Biochemist: Our starting design is a 93-residue minibinder against a DUF3168 domain-containing protein from Coriobacteriales.

The binder: GLAALIRAFREDPELRQAVQEFFRALLKRGDDGLDEDQVLEVLRQVFKDNNFDPDLVEKVASLLSPNFDFFIRRLRRRRRRRRRRRRRRRRRQ

The target: MDAERACVDYLNACCVGAPAYYDVPDPRPSTLVVVERTGGGAGEGPTSRPVLDIQCWAGSRRDAALLAQSVGDALADMPGAVENVAHASVASTFRDRDLESGSPRYHLVCELYANE

Predicted complex (target, then binder):
Amino acid sequence: MDAERACVDYLNACCVGAPAYYDVPDPRPSTLVVVERTGGGAGEGPTSRPVLDIQCWAGSRRDAALLAQSVGDALADMPGAVENVAHASVASTFRDRDLESGSPRYHLVCELYANE
Amino acid sequence: GLAALIRAFREDPELRQAVQEFFRALLKRGDDGLDEDQVLEVLRQVFKDNNFDPDLVEKVASLLSPNFDFFIRRLRRRRRRRRRRRRRRRRRQ
Repeated sequence: MDAERACVDYLNACCVGAPAYYDVPDPRPSTLVVVERTGGGAGEGPTSRPVLDIQCWAGSRRDAALLAQSVGDALADMPGAVENVAHASVASTFRDRDLESGSPRYHLVCELYANE
Repeated sequence: GLAALIRAFREDPELRQAVQEFFRALLKRGDDGLDEDQVLEVLRQVFKDNNFDPDLVEKVASLLSPNFDFFIRRLRRRRRRRRRRRRRRRRRQ
């Protein structure tokens, strides 16, 4: 399973409050969700446990937190809505600020249990 | 589930863009009592405003209709969370 694409497609179908991407457009929107795979190697056979960093960007810390809540809620519903995902959990949540732009963002570290 | 909608997004970037503009407009309204007819009106207005192919309206409607309860439940959950945070005085009409 291409976990980044699967997650992006799902989040874009969920009305979470911002478009989701795995390839961020240039120029970057001020409010967006970015999905990056940080673990669980591709090609691990028919069952995999990809780990995703899901970044919720917005124009303020409050708006980024609201977006992150919506995304986290959507991820909890993913196993019922996406055929090849048996489980999804948010392992941790943290925030930072992008050093170049100063833009606030929240990170959700999400583990999927996926069948290929 | 959402399998048909997700498959359609993969096959048609214009459809994906149209649905994303629709979702943005829907969330911007802030209404928590929308019925299906009101949702369809928002859809039609978004397509007009963004010059999307008018034939896509029926395709989008057919993809959203089987999942309407899923979308409405999620909107209601999101609005409840915003109310609980109470960051500002006026949140909802």

How does it sit?

Structural biologist: This helical binder, with its arginine-rich tail, has no reliable placement on the target. All structures and binding effects here are computed, not measured.

Biochemist: What's the verdict on the binder substitutions Arg24 to Asn and Arg74 to Leu?

Structural biologist: Unfavourable, with weaker predicted binding. These sit in helices 2 and 5, but neither design docks convincingly, so contacts can't explain it. The start remains the parent, our best design so far.

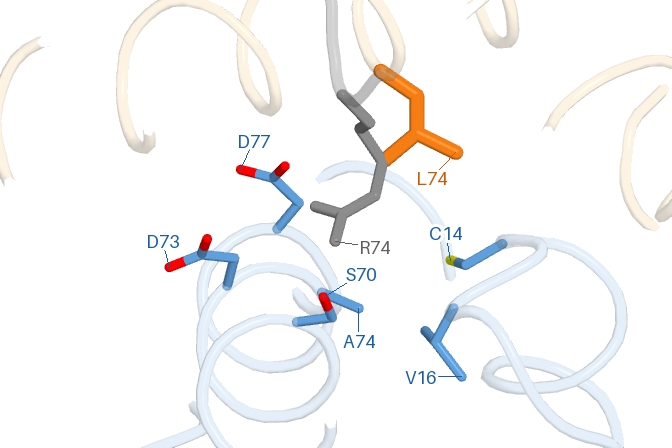
Binder Arg74 to Leu, with the old side chain gray, the new one orange, and target residues including Cys14, Ser70 and Asp77 blue. Only one of the repeated predictions is pictured each time, with dashes for its possible hydrogen bonds; a bond that most other predictions lack is treated as absent in the text.

Biochemist: Describe Arg10 to Ala with Arg88 to Gln.

Structural biologist: Decline, in predicted binding. Helices 1 and 5 each lose a positive charge, and there is still no dependable pose to interpret.

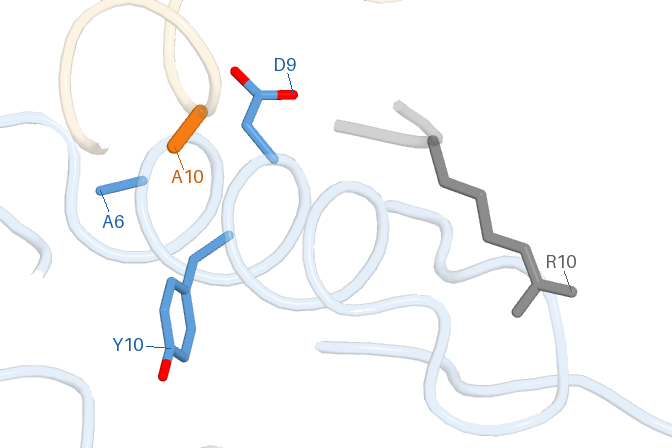
Arg10 to Ala near target Asp9 and Tyr10, with the old binder laid onto the new pose.

Biochemist: What do Gln20 to Asn, Arg82 to Tyr and Arg85 to Ser do to the interaction?

Structural biologist: They are predicted to loosen it. This mutant, altered in helices 2 and 5, can't be placed either, so we keep the start.

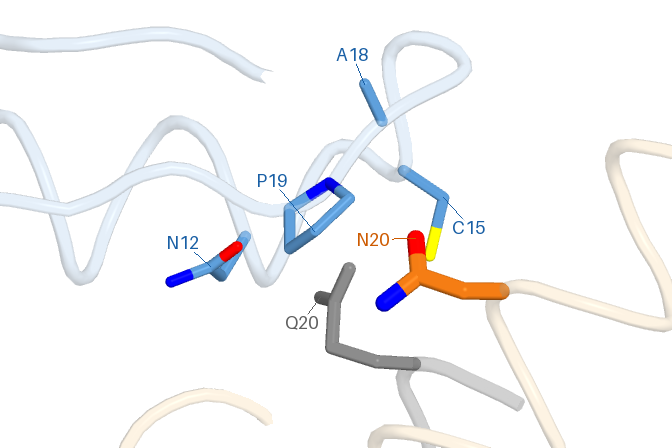
Gln20 to Asn near target Asn12, Cys15, Ala18 and Pro19.

Biochemist: Is the mutant with Arg16 to Val, Arg24 to Asn and Val42 to Gln worse than the parent?

Structural biologist: No, it's predicted to be far better, and becomes the parent. A defined pose appears: in helix 2, Val16 rests against target Asn12, and Asn24 hydrogen-bonds to the backbone of target Gly17. Gln42, in helix 3, makes no consistent contact. Shedding two long, charged side chains may let helix 2 approach, though no substitution can be credited alone.

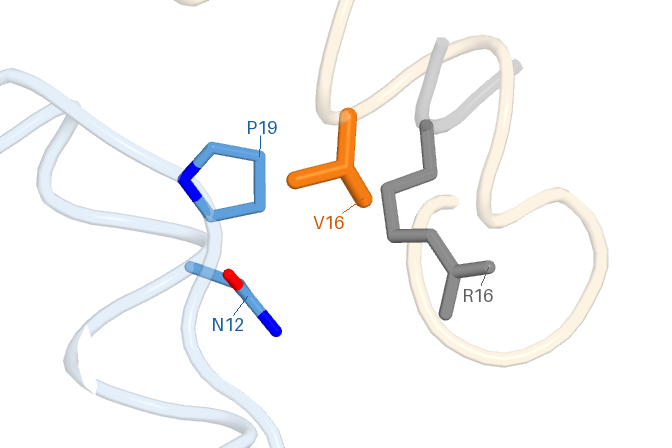
Arg16 to Val near target Asn12 and Pro19, with the old binder laid onto the new pose.

Biochemist: Would a colleague be justified in expecting poorer binding from Arg10 to Ala, Gln17 to Ile and Arg74 to Leu?

Structural biologist: Yes, predicted binding is far poorer, and the pose becomes uncertain. In the parent, Arg10 forms a salt bridge with target Asp9, Arg74 hydrogen-bonds to target Cys14 and Ser70, and Gln17 in helix 2 only grazes target Pro19. Nonpolar side chains can't replace those arginine bonds.

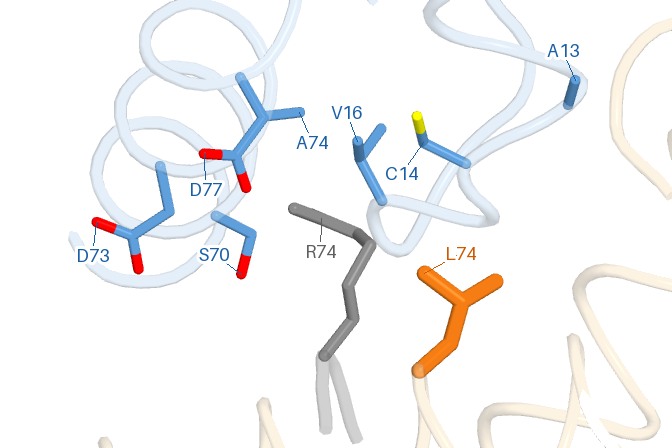
Arg74 to Leu near target Cys14, Ser70 and Ala74.

Biochemist: Is binding worse or better with just Arg10 to Ala and Arg74 to Leu?

Structural biologist: Much worse, as modelled, again without a settled pose. So the loss doesn't require changing Gln17, and at least one of these arginines appears important.

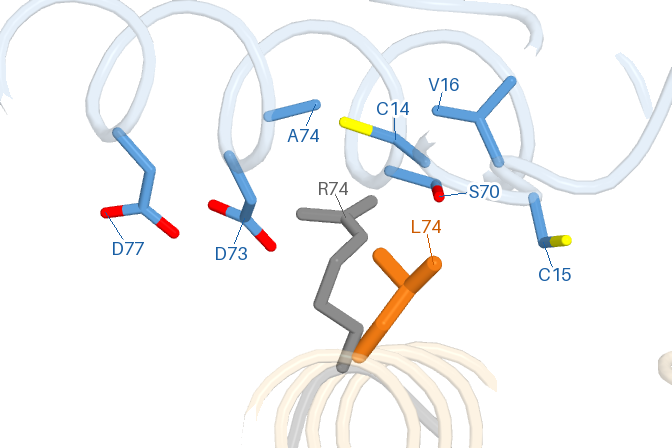
Arg74 to Leu near target Cys14 and Ser70, with the mutant laid onto the parent's pose.

Biochemist: What's the verdict on Arg10 to Leu, Arg81 to Lys and Arg85 to Lys?

Structural biologist: Strongly unfavourable in the prediction, with no reliable docking. In the parent's helix 5, Arg81 pairs with target Asp73 and Arg85 lies against target Leu66. Lysine keeps the charge but has less reach, while Leu10 can't form the bridge to target Asp9. Either effect could matter.

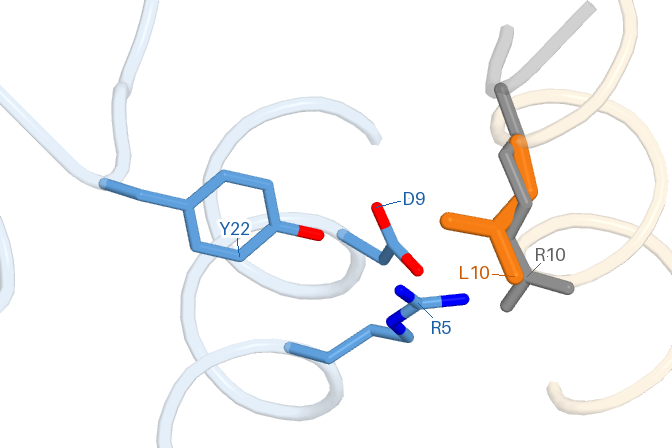
Arg10 to Leu near target Arg5, Asp9 and Tyr22.

Biochemist: Sum up Gln17 to Leu, Arg78 to His and Arg82 to Met.

Structural biologist: A steep predicted decline. Arg78 in helix 5 bonds to the target's Cys15 backbone and touches its Val16 and Ser70; the shorter histidine only brushes that valine. Leu17 and Met82 find no steady partner, and Asn24 loses its bond. A new contact from binder Phe70 to target Asp77 apparently can't compensate.

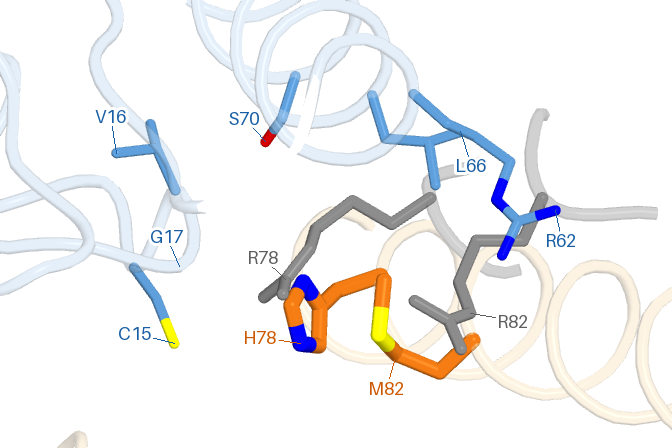
Arg78 to His and Arg82 to Met near target Val16, Arg62, Leu66 and Ser70.

Biochemist: What do Gln20 to Asn and Arg82 to Tyr do to the interaction?

Structural biologist: They are predicted to tighten it, giving a new parent. Asn20 keeps glutamine's backbone bonds to target Gly17 and Ala18. Tyr82 still touches target Leu66 but removes a positive charge beside target Arg62, plausibly easing repulsion. Binder Arg74 also gains a bond to target Tyr10. Both substitutions appear in an earlier losing mutant, so context seems to matter.

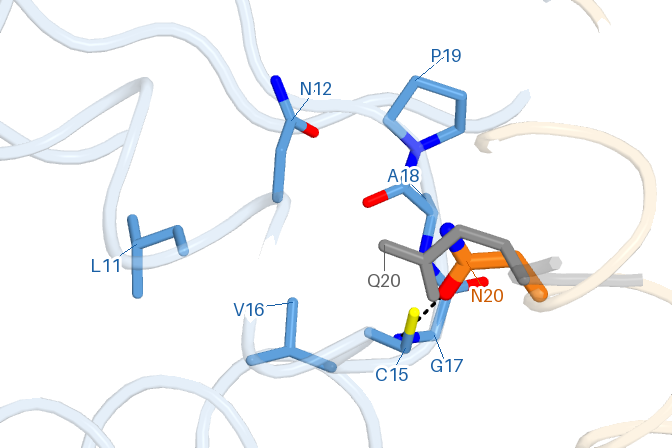
Gln20 to Asn near target Cys15, Gly17 and Ala18.

Biochemist: Is the mutant with Phe70 to Pro and Arg78 to Tyr worse than the parent?

Structural biologist: Yes, far worse by prediction. Pro70 gives up phenylalanine's contact with target Cys14 and may distort helix 5. Tyr78 lies against target Leu66 and Ser70 but lacks arginine's backbone bond, which in this parent goes to target Val16.

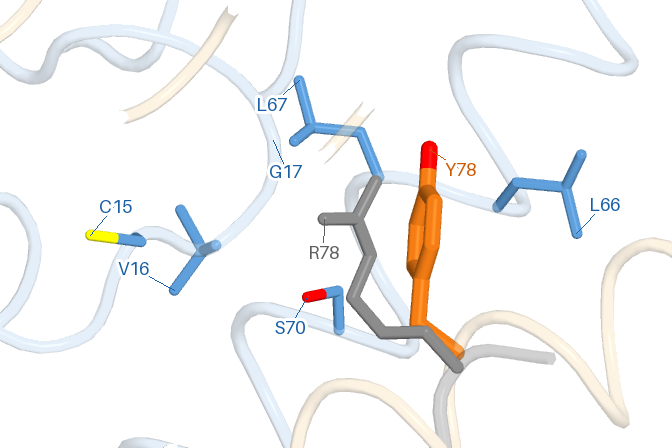
Arg78 to Tyr near target Val16, Leu66 and Ser70.

Biochemist: Suppose my colleague expects poorer binding from Leu2 to Val, Asn24 to Tyr and Arg85 to Ala. Do you agree?

Structural biologist: Yes, computed binding is much poorer. Leu2 in helix 1 nestles against target Tyr10 and Ala81, whereas the shorter valine scarcely reaches the surface. Tyr24 loses the bond to target Gly17. Ala85 still touches target Leu66, so I suspect the other two more.

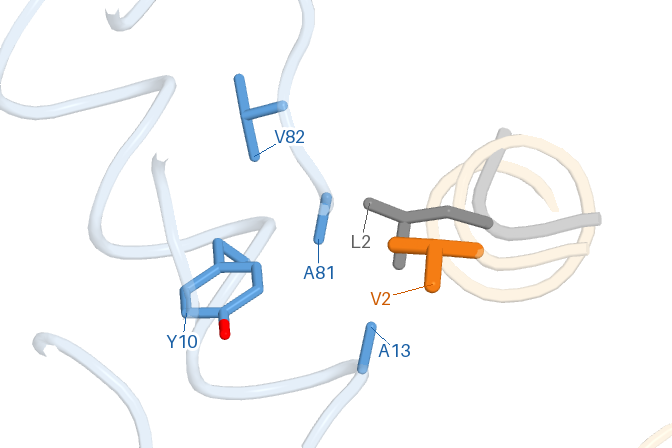
Leu2 to Val near target Tyr10, Ala13 and Ala81.

Biochemist: Is binding worse or better with Val19 to Ser and Asn20 to Phe?

Structural biologist: Far worse, as predicted, with no trustworthy pose. Both parent residues, in helix 2, touch target Cys15. Serine offers less nonpolar surface, and phenylalanine's ring can't reproduce asparagine's hydrogen bonds to the target loop.

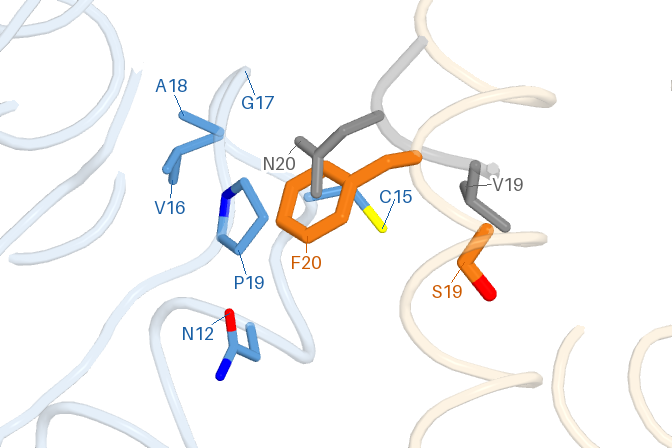
Val19 to Ser and Asn20 to Phe near target Cys15, Gly17 and Ala18.

Biochemist: What's the verdict on Val19 to Met, Asn20 to Phe and Tyr82 to Trp?

Structural biologist: Very unfavourable for predicted binding, and the placement is again uncertain. Phe20 is the shared suspect, though extra bulk against target Cys15 or Leu66 could contribute.

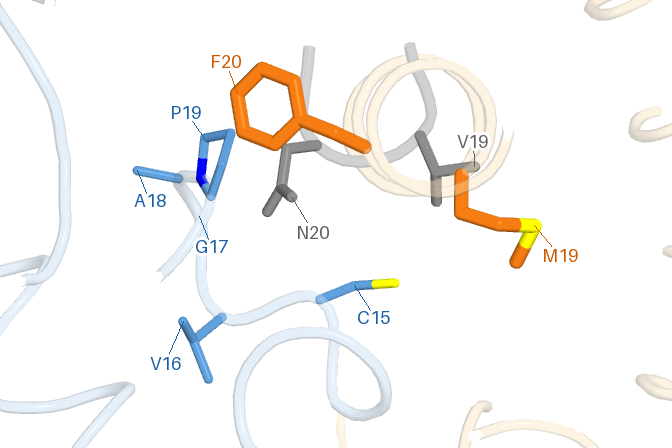
Val19 to Met and Asn20 to Phe near target Cys15, Gly17 and Ala18.

Biochemist: Briefly describe the effect of Phe9 to Leu, Arg78 to Lys and Arg85 to Trp.

Structural biologist: A large predicted decline. Phe9 in helix 1 touches target Asn12, Ala13 and Cys15; leucine retains only the alanine. Lys78 keeps the backbone bond to target Val16 but loses the packing there. Trp85 spreads across target Arg62 and Leu66, while binder Arg74 trades its links to target Tyr10 and Asp77 for backbone bonds. No single cause stands out.

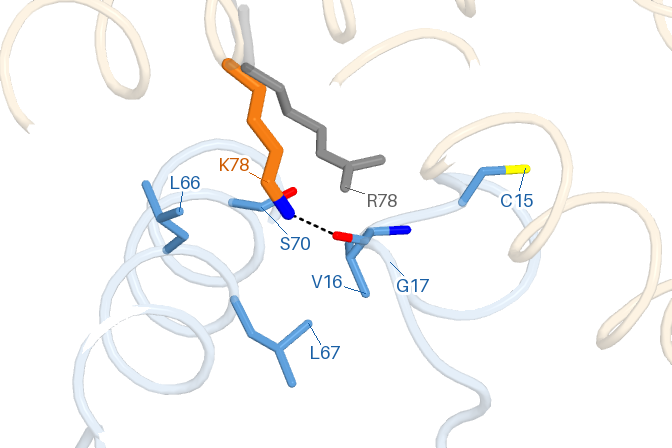
Arg78 to Lys near target Val16 and Ser70.

Biochemist: What do Phe9 to Ala, Arg85 to Ser and Arg86 to Glu do to the interaction?

Structural biologist: They tighten it in the model, and this mutant becomes the parent. In helix 5, Arg86 hardly meets target Arg62, but Glu86 forms a salt bridge with it. Ser85 hydrogen-bonds to that same arginine while still touching target Leu66. Ala9 surrenders most of its contact, although binder Leu5 and Phe71 gain some. Better charge pairing is a plausible explanation, but it isn't tested alone.

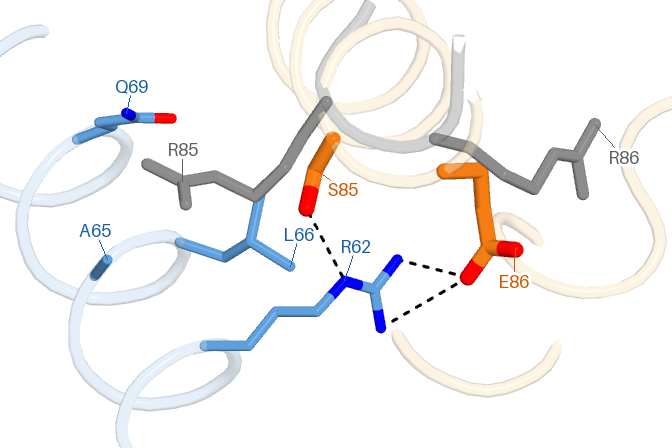
Arg85 to Ser and Arg86 to Glu near target Arg62 and Leu66.

Biochemist: Is the mutant with Val19 to Met, Asp53 to Ser and Phe71 to Leu worse than the parent?

Structural biologist: No, they're predicted to be comparable, and the parent stays. Met19 preserves the contact with target Cys15, and binder loop position 53 has no steady partner either way. Leu71 in helix 5 only skims target Cys14 and Cys15, where phenylalanine packs; new contacts elsewhere may offset that.

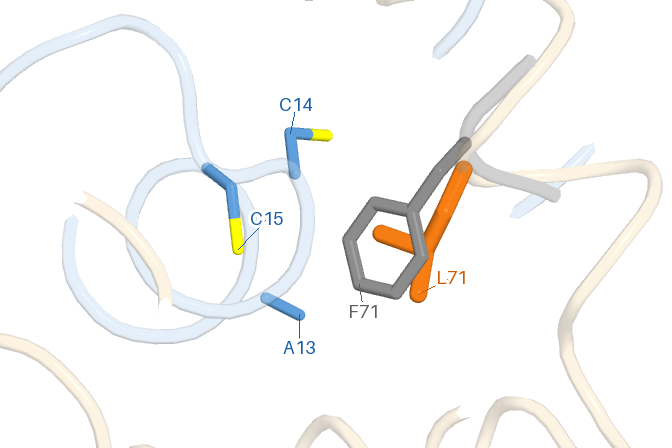
Phe71 to Leu near target Ala13, Cys14 and Cys15.

Biochemist: Which design comes out best overall?

Structural biologist: The one carrying Phe9 to Ala, Arg16 to Val, Gln20 to Asn, Arg24 to Asn, Val42 to Gln, Arg82 to Tyr, Arg85 to Ser and Arg86 to Glu. It has a confidently modelled interface and far better predicted binding than the start.

Its sequence: GLAALIRAAREDPELVQAVNEFFNALLKRGDDGLDEDQVLEQLRQVFKDNNFDPDLVEKVASLLSPNFDFFIRRLRRRRRRYRRSERRRRRRQ

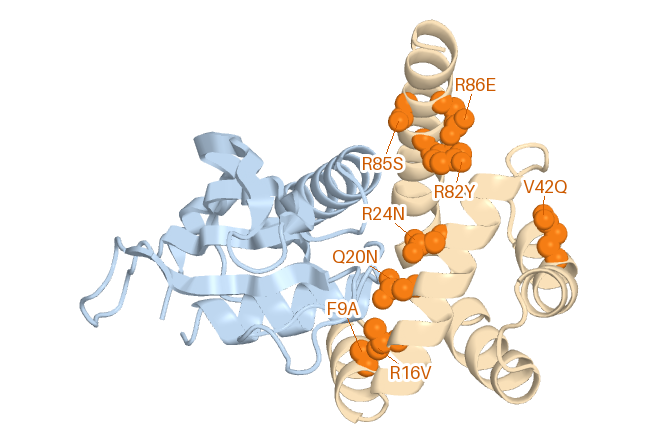
The final complex, with the target pale blue, the binder pale orange and side chains differing from the start as orange spheres.

Biochemist: So what does this target want from a binder?

Structural biologist: The predictions favour contacts from three helices, though grouped substitutions leave individual roles inferred. In helix 2, they favour small amides, Asn20 and Asn24, bonding to the target's loop backbone around Gly17. They favour nonpolar side chains at binder positions 19, 23, 70 and 71 over target Cys14 and Cys15, with some latitude at 19 and 71. Helix 1 supplies Leu2 against target Tyr10 and Arg10 opposite target Asp9.

Along helix 5, the favoured charge follows the target's surface: Arg74, Arg77 and Arg81 face target Asp73 and Asp77, Arg78 lies on target Ser70, and neutral or acidic residues at 82, 85 and 86 suit the region around target Arg62. The predictions argue against aromatic rings at binder positions 20 and 24, proline at 70, shortening Leu2, and replacing the arginines at 10, 74, 78 and 81, even with lysine at the latter two.